# A minibinder at the surface of a zeta toxin domain

The target was a zeta toxin domain-containing protein from Valsaceae.

Target sequence: MSTIQKKQSQSSTRTQPSKGQPPASTQKGIIISGFPCIGKSYLTKNKYEGRPVFDLDSSGYAKTEKGQQEYLNDVKKHAAIPRAIVLVSTHETFRKQMASNNLQYIRVFPSRDLKQEWLGRQENRAGGKDGLWKFMNDNWEMMAQIDKGFSGETSKKCVLKKGEYLGHVIPKLVGK

Starting binder sequence: QEESEEEREEREFQREMYRNILRFFAEEFREKGRPSEEELKKFLDEILDFLGHFIRFSEETYRRFLAEVKALVR

Folding the sequences together gives this model.
Amino acid sequence: MSTIQKKQSQSSTRTQPSKGQPPASTQKGIIISGFPCIGKSYLTKNKYEGRPVFDLDSSGYAKTEKGQQEYLNDVKKHAAIPRAIVLVSTHETFRKQMASNNLQYIRVFPSRDLKQEWLGRQENRAGGKDGLWKFMNDNWEMMAQIDKGFSGETSKKCVLKKGEYLGHVIPKLVGK
Amino acid sequence: QEESEEEREEREFQREMYRNILRFFAEEFREKGRPSEEELKKFLDEILDFLGHFIRFSEETYRRFLAEVKALVR
């Protein structure tokens, strides 16, 4: 909490309007739906230029509709923090949930031709060729379908190039 | 209920993906022996996180996969 920067733009100086309350959660940060091995842990350890970075791991939530709703609520809360970078699950079901809740998110994933580089990243992270390494090796071609997304998905895409990690592309994602 | 050609292709891809996941688990468990239920759930969750771009995940789907994977290591 103490490391979160709350840089607010100028608050309104006029008297309270008669309108209802603003929406409970207004998105002010960016939400990144990141593929494995893109450097999420490194980004959270090193903070990006004073921005609060939240890695919201879905594995701590039950694999139920209730657990998914709790996860979504936490993502909304963190994304309401000015300048926040919120790292979230890549699951299609969750991306659909974000879309239906009008949350803007960016899919970050490797270029299709980077199979060997990603296998190397996983091997380094795991300290060897573990089960996920083998699965990735055998099923990489399905990566080619990530560009397509689900039917009707309009979220922004950011394709990582050779040698790139999430931290290298953040300036392009937040500068817009 | 209308199903577009794109939706049909997506559904067929989903089925192929599910089959590949089950095949992968069958091969892994034959090579390494029977995992604990906790290890199996952790491994399944890791695979689903990798394939989360294509796998429609629901509580029913998770229970079904868990049951099928358990049956493979009987």

All structures and outcomes here were computed predictions of the interface, and none was checked by experiment.

## The helical face and its adjoining loop

The first step put leucine in place of the binder's Phe24 and valine in place of His53, and the predicted result was a setback. Phe24 had rested against the target's Gly131, Lys134 and Phe135, while His53 had met its Phe35, Thr90 and Ile146 and hydrogen-bonded to its Arg95. The variant could not be placed reliably, perhaps because both replacements were smaller and valine had no polar side chain.

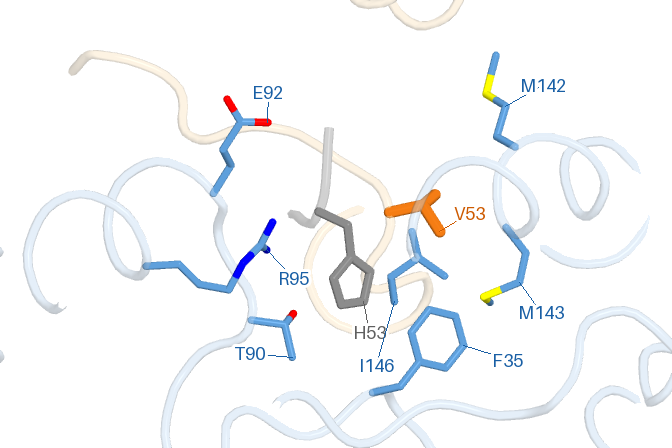
Valine in place of His53, overlaid on the earlier pose near target Phe35, Thr90, Arg95 and Ile146, with the old side chain gray, the new one orange and target residues blue. Only one of the repeated predictions is pictured each time, with dashes for its possible hydrogen bonds; a bond that most other predictions lack is treated as absent in the text.

With lysine in place of Phe57, predicted binding fell. This binder loop residue had only grazed the target's Thr93, so its contacts did not explain why the modelled complex became uncertain.

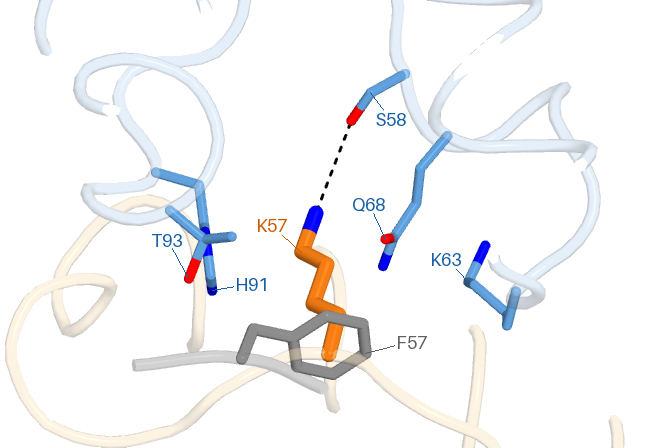
Lysine in place of Phe57, near target Lys63, His91 and Thr93.

Aspartate in place of Ile21, tyrosine in place of Asp45 and serine in place of Asp49 together made predicted binding much weaker, leaving no dependable pose. Ile21 had touched the target's Phe135, Asp45 had brushed its Lys63, and Asp49 had hydrogen-bonded to its Thr90 and His91. A charge beside an aromatic ring was a plausible liability, though no mutation was tested alone.

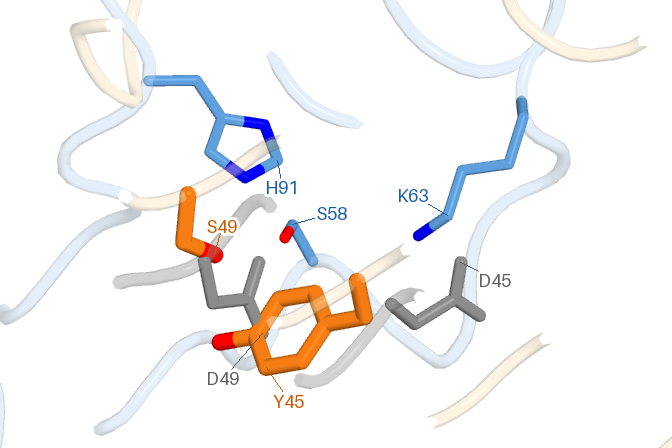
Tyrosine in place of Asp45 and serine in place of Asp49, overlaid on the earlier pose near target Ser58, Lys63 and His91.

Lysine in place of Phe54, with serine in place of Glu59, appeared detrimental to predicted binding. Phe54 had lain against the target's Met142, Met143, Gln145 and Ile146, and Glu59 against its Thr64. No convincing arrangement emerged, possibly because that largely nonpolar patch could not compensate for burying a charge.

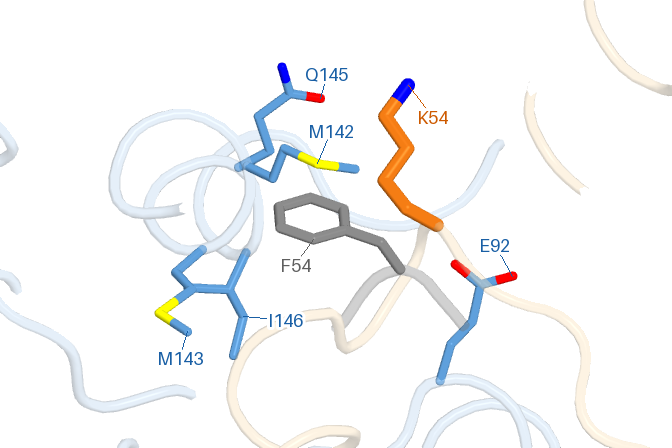
Lysine in place of Phe54, near target Met142, Met143, Gln145 and Ile146.

With histidines in place of Leu51 and Phe54, computed affinity went down. Leu51 had contacted the target's Phe135, so both mutations brought polar rings to greasy surfaces. That mismatch may have been why the binder found no settled position.

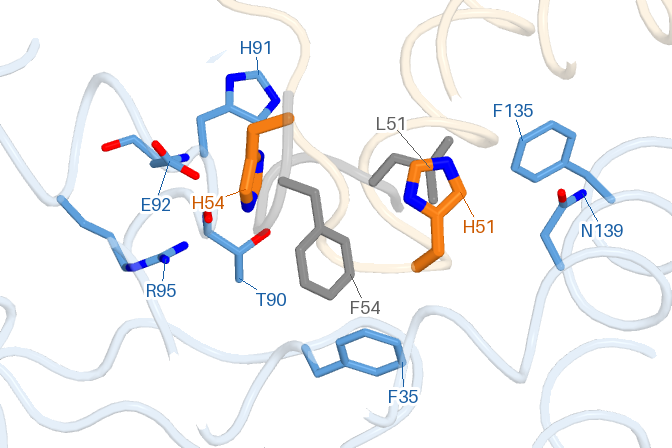
Histidines in place of Leu51 and Phe54, overlaid on the earlier pose near target Phe35, Glu92 and Phe135.

Asparagine in place of Asp49, with phenylalanine in place of Tyr62, amounted to a predicted setback. The pair removed a charge beside the target's His91 and a hydroxyl from the ring touching its Lys63. Both mutations preserved shape, yet the pose became unreliable, and either could have been responsible.

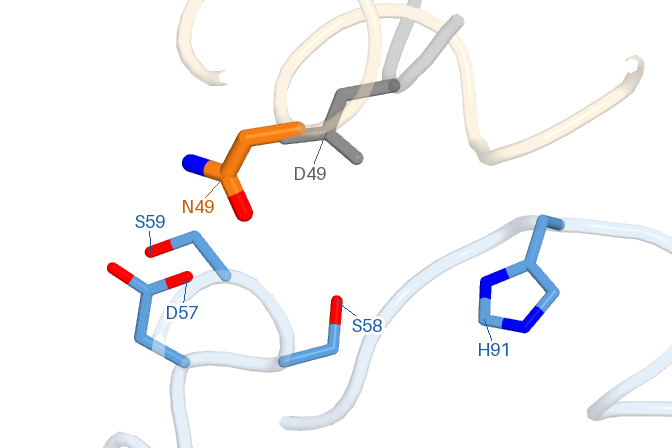
Asparagine in place of Asp49, near target Asp57, Ser58, Ser59 and His91.

## The methionine-rich surface and its margin

With phenylalanine in place of Met17, predicted binding stayed about level. The new ring touched the target's Met142 as methionine had, while the binder's Phe13 lost its contact there. One nonpolar contact seemed to have come at another's expense.

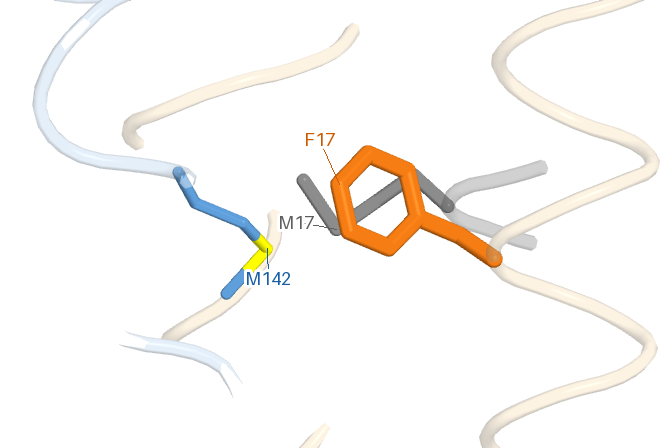
Phenylalanine in place of Met17, beside target Met142.

Arginine in place of Phe50, with histidine in place of Phe54, made predicted binding weaker. Phe50 had nestled among the target's Phe35, Pro36, Leu132, Phe135 and Met136, a hydrophobic pocket probably ill suited to a charge. The variant had no trustworthy pose, though the histidine might also have contributed.

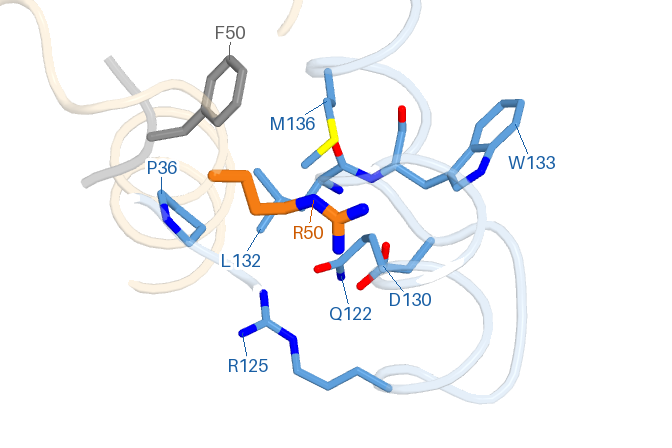
Arginine in place of Phe50, overlaid on the earlier pose near target Pro36, Leu132 and Met136.

Glycine in place of Glu46 appeared inconsequential for predicted binding. Neither residue made a lasting contact with the target, consistent with little being at stake. The starting sequence remained the working design.

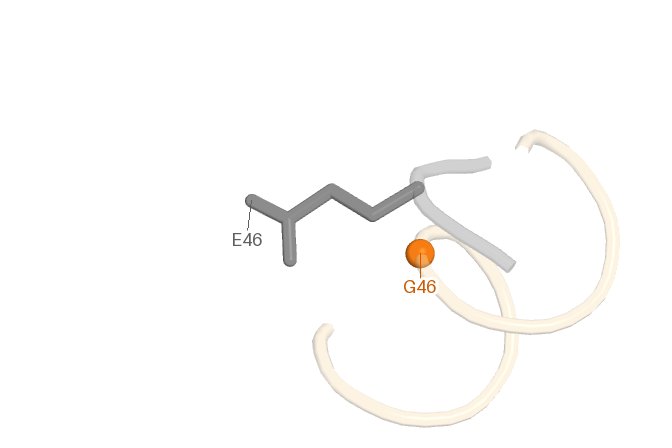
Glycine in place of Glu46, with no target residue close enough to be drawn.

## The charged flanks

With arginine in place of Glu10, computed affinity went up sharply. The glutamate, on the binder's first helix, had sat near the target's Glu92, and arginine turned that repulsion into a salt bridge. The charge reversal evidently outweighed the loss of contact between the binder's Met17 and the target's Met142. This variant became the working design.

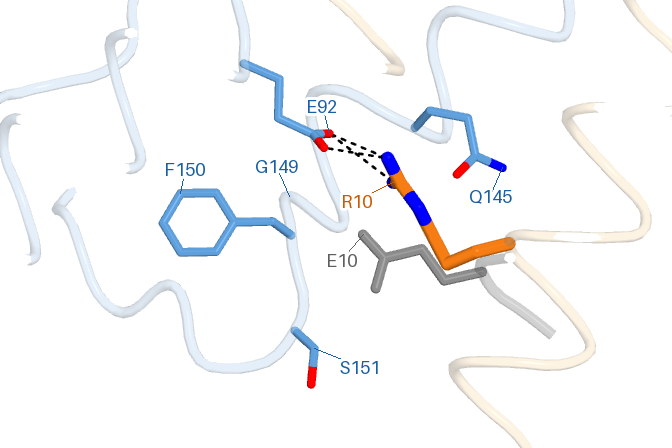
Arginine in place of Glu10, near target Glu92, Gln145 and Phe150.

Aspartate in place of Glu28 was, by prediction, a neutral change and was not kept. The shorter acid lost the salt bridge to the target's Lys134, while the binder's Asp49 gained one to its Lys63. Either the exchange balanced out or the original bridge mattered little.

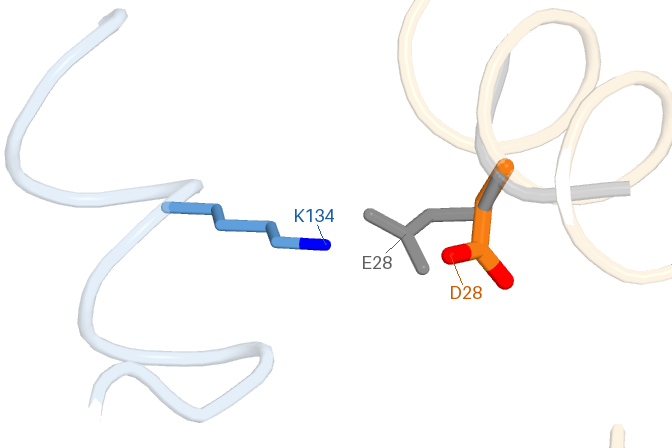
Aspartate in place of Glu28, near target Lys134.

With asparagine in place of Arg10 and methionine in place of Glu28, predicted binding fell. The salt bridges to the target's Glu92 and Lys134 both vanished, and neither new residue found a steady partner. Since the Lys134 bridge had just seemed dispensable, losing the arginine was the likelier cause.

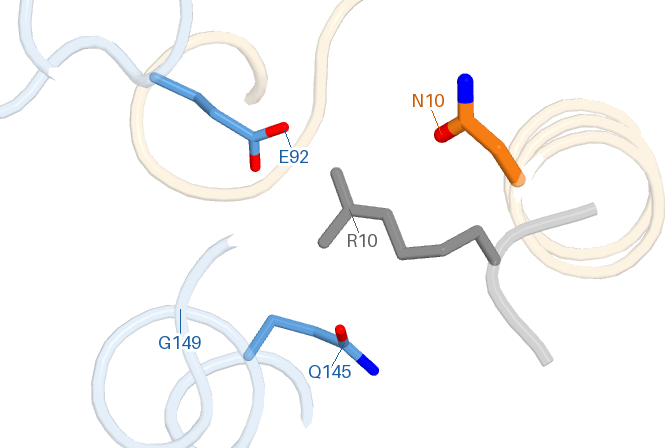
Asparagine in place of Arg10, near target Glu92, Gln145 and Gly149.

## The second helix and the loop beside the target's Glu92

Tryptophan in place of Phe43, with methionines in place of Ile47 and Phe54, made predicted binding weaker. Trp43 lost touch with the target's Gly131, Met47 preserved contact with its Leu132 and Phe135, and Met54 reached only its Met143. The binder shifted and its Asp49 stopped hydrogen-bonding to the target's His91, suggesting a poorer overall fit that could not be traced to one mutation.

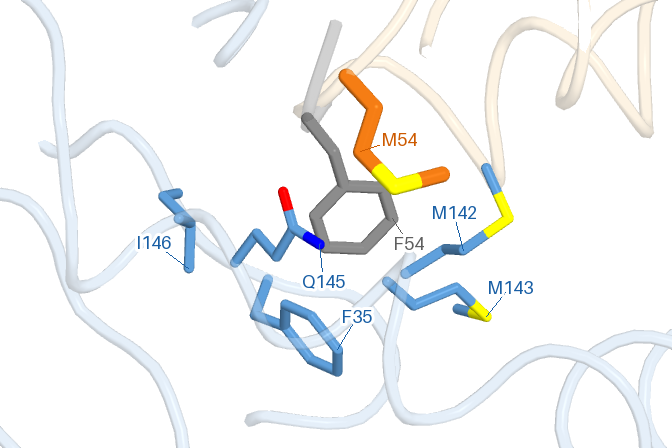
Methionine in place of Phe54, near target Phe35, Met142, Met143 and Ile146.

Arginine in place of Gln14, with serine in place of Arg56, appeared beneficial to predicted binding, and both were carried forward. Position 14 had no stable target contact before or after. In the working design Arg56 had merely skimmed the target's Glu92 and Thr93, whereas serine hydrogen-bonded to Glu92 through both backbone and side chain. The binder's His53 also gained a hydrogen bond to the target's His91. The contacts pointed to the small serine, although its effect was not isolated.

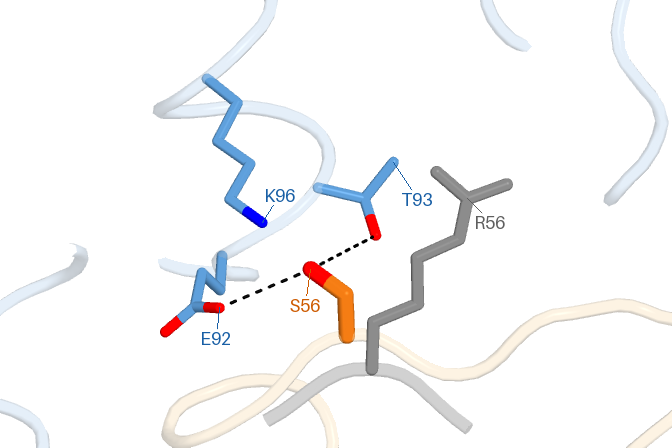
Serine in place of Arg56, near target Glu92, Thr93 and Lys96.

With valine in place of Phe54, computed affinity went up, giving a new working design. Valine kept contact with the target's Met142 and Gln145 but gave up its Phe35, Met143 and Ile146. Elsewhere, the binder's Arg10 reached the target's Phe150, Arg14 formed a salt bridge with its Glu92, and Phe50 met its Pro36. A compact nonpolar side chain may have let neighbouring residues settle better. Lysine, histidine and methionine had been tried here only alongside other mutations.

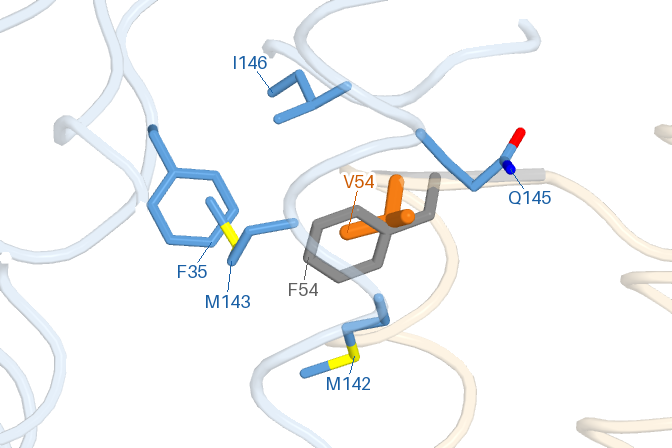
Valine in place of Phe54, near target Phe35, Met142, Met143, Gln145 and Ile146.

Serine in place of Gly52, valine in place of Ile55 and glycine in place of Ser56 added up to a predicted setback. Positions 52 and 56 kept their backbone hydrogen bonds to the target's Glu92, but Gly56 lacked the side-chain bond, and Val55 remained marginal. Ser52 gained a hydrogen bond to the target's His91 as the binder's Asp49 lost its backbone bond there. The missing hydroxyl at 56, or a more flexible loop, might have explained the decline.

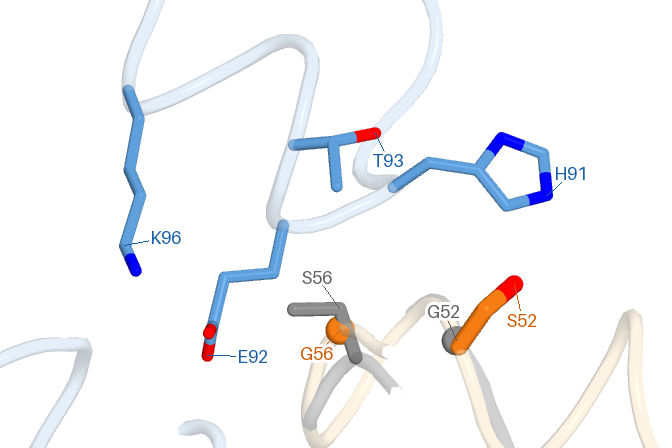
Serine in place of Gly52 and glycine in place of Ser56, near target His91, Glu92 and Thr93.

## The hydrophobic pocket and the first helix

With aspartate in place of Glu6, leucine in place of Phe43 and tyrosine in place of Phe50, predicted binding rose, and all three entered the working design. Asp6 still touched the target's Ser151 but without a hydrogen bond, and Leu43 still met its Gly131. Tyr50 stayed in the pocket, trading the target's Phe135 and Met142 for its Met143. The binder's Met17 and Asn20 took up contact with that Met142, while Arg14 lost its salt bridge and Arg10 neared the target's like-charged Lys96. These mixed changes offered no clear explanation for the gain.

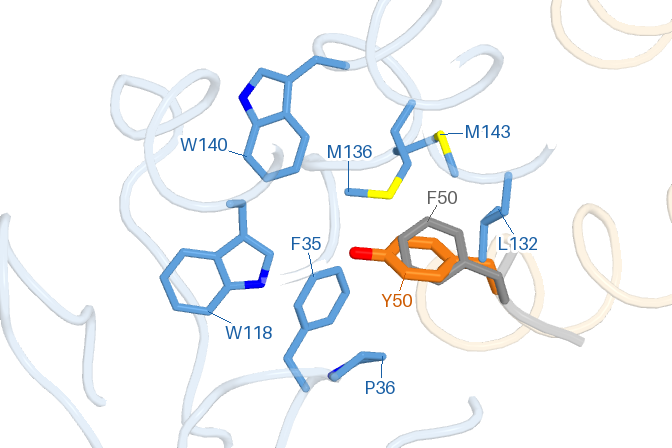
Tyrosine in place of Phe50, near target Phe35, Pro36, Leu132, Met136 and Met143.

Glutamate in place of Phe13 made predicted binding weaker. It gained a hydrogen bond to the target's Gln145 and a salt bridge to its Lys148, but abandoned its Met142. The binder's Arg10 and Tyr50 also lost contact with the target's Phe150 and Pro36, respectively. The new polar bonds apparently did not repay the lost nonpolar contact.

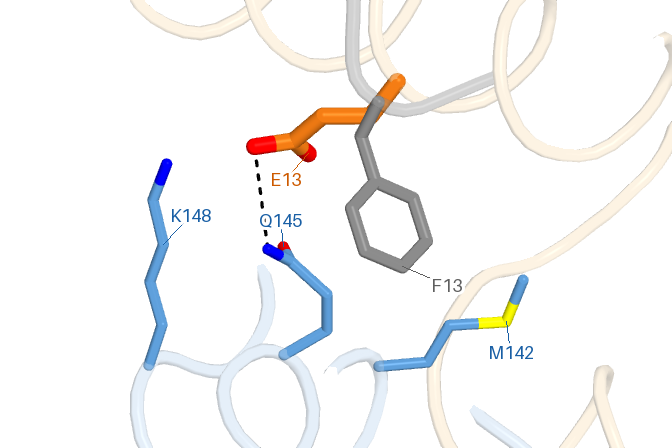
Glutamate in place of Phe13, near target Met142, Gln145 and Lys148.

## The interface as a whole

The best design carried Asp6, Arg10, Arg14, Leu43, Tyr50, Val54 and Ser56. Its modelled interface was confident, and its predicted binding far exceeded that of the start.

Final binder sequence: QEESEDERERREFRREMYRNILRFFAEEFREKGRPSEEELKKLLDEILDYLGHVISFSEETYRRFLAEVKALVR

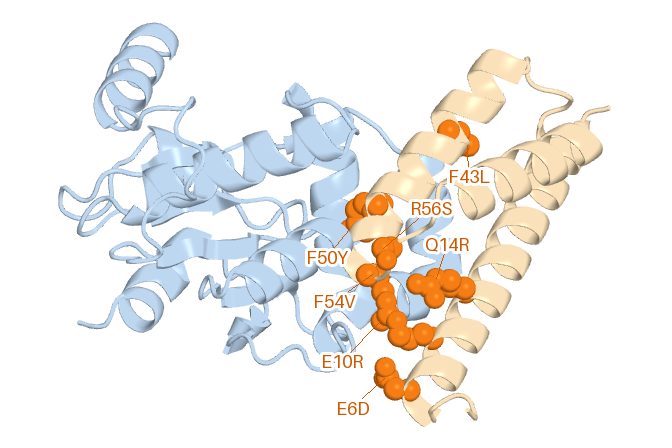
The final complex, with the target pale blue, the binder pale orange and side chains that differ from the start as orange spheres.

The predictions favored a nonpolar core: an aromatic ring at binder position 50 for the pocket around the target's Phe35 and Leu132, compact valine at 54, and phenylalanine at 13 over its Met142. Hydrophobic residues at binder positions 21, 24, 47 and 51 covered the target's Phe135.

Beside that core, the target's Glu92 was best served by arginine at binder position 10, the clearest single gain, together with hydrogen bonds from Ser56 and the Gly52 backbone. The binder's Asp49 and His53 engaged the target's His91, while positions 17, 28 and 46 tolerated some change. The predictions argued against an acid at 10 or 13, lysine at 57 and, on the less direct evidence of combined mutations, charged side chains or histidine in the nonpolar core.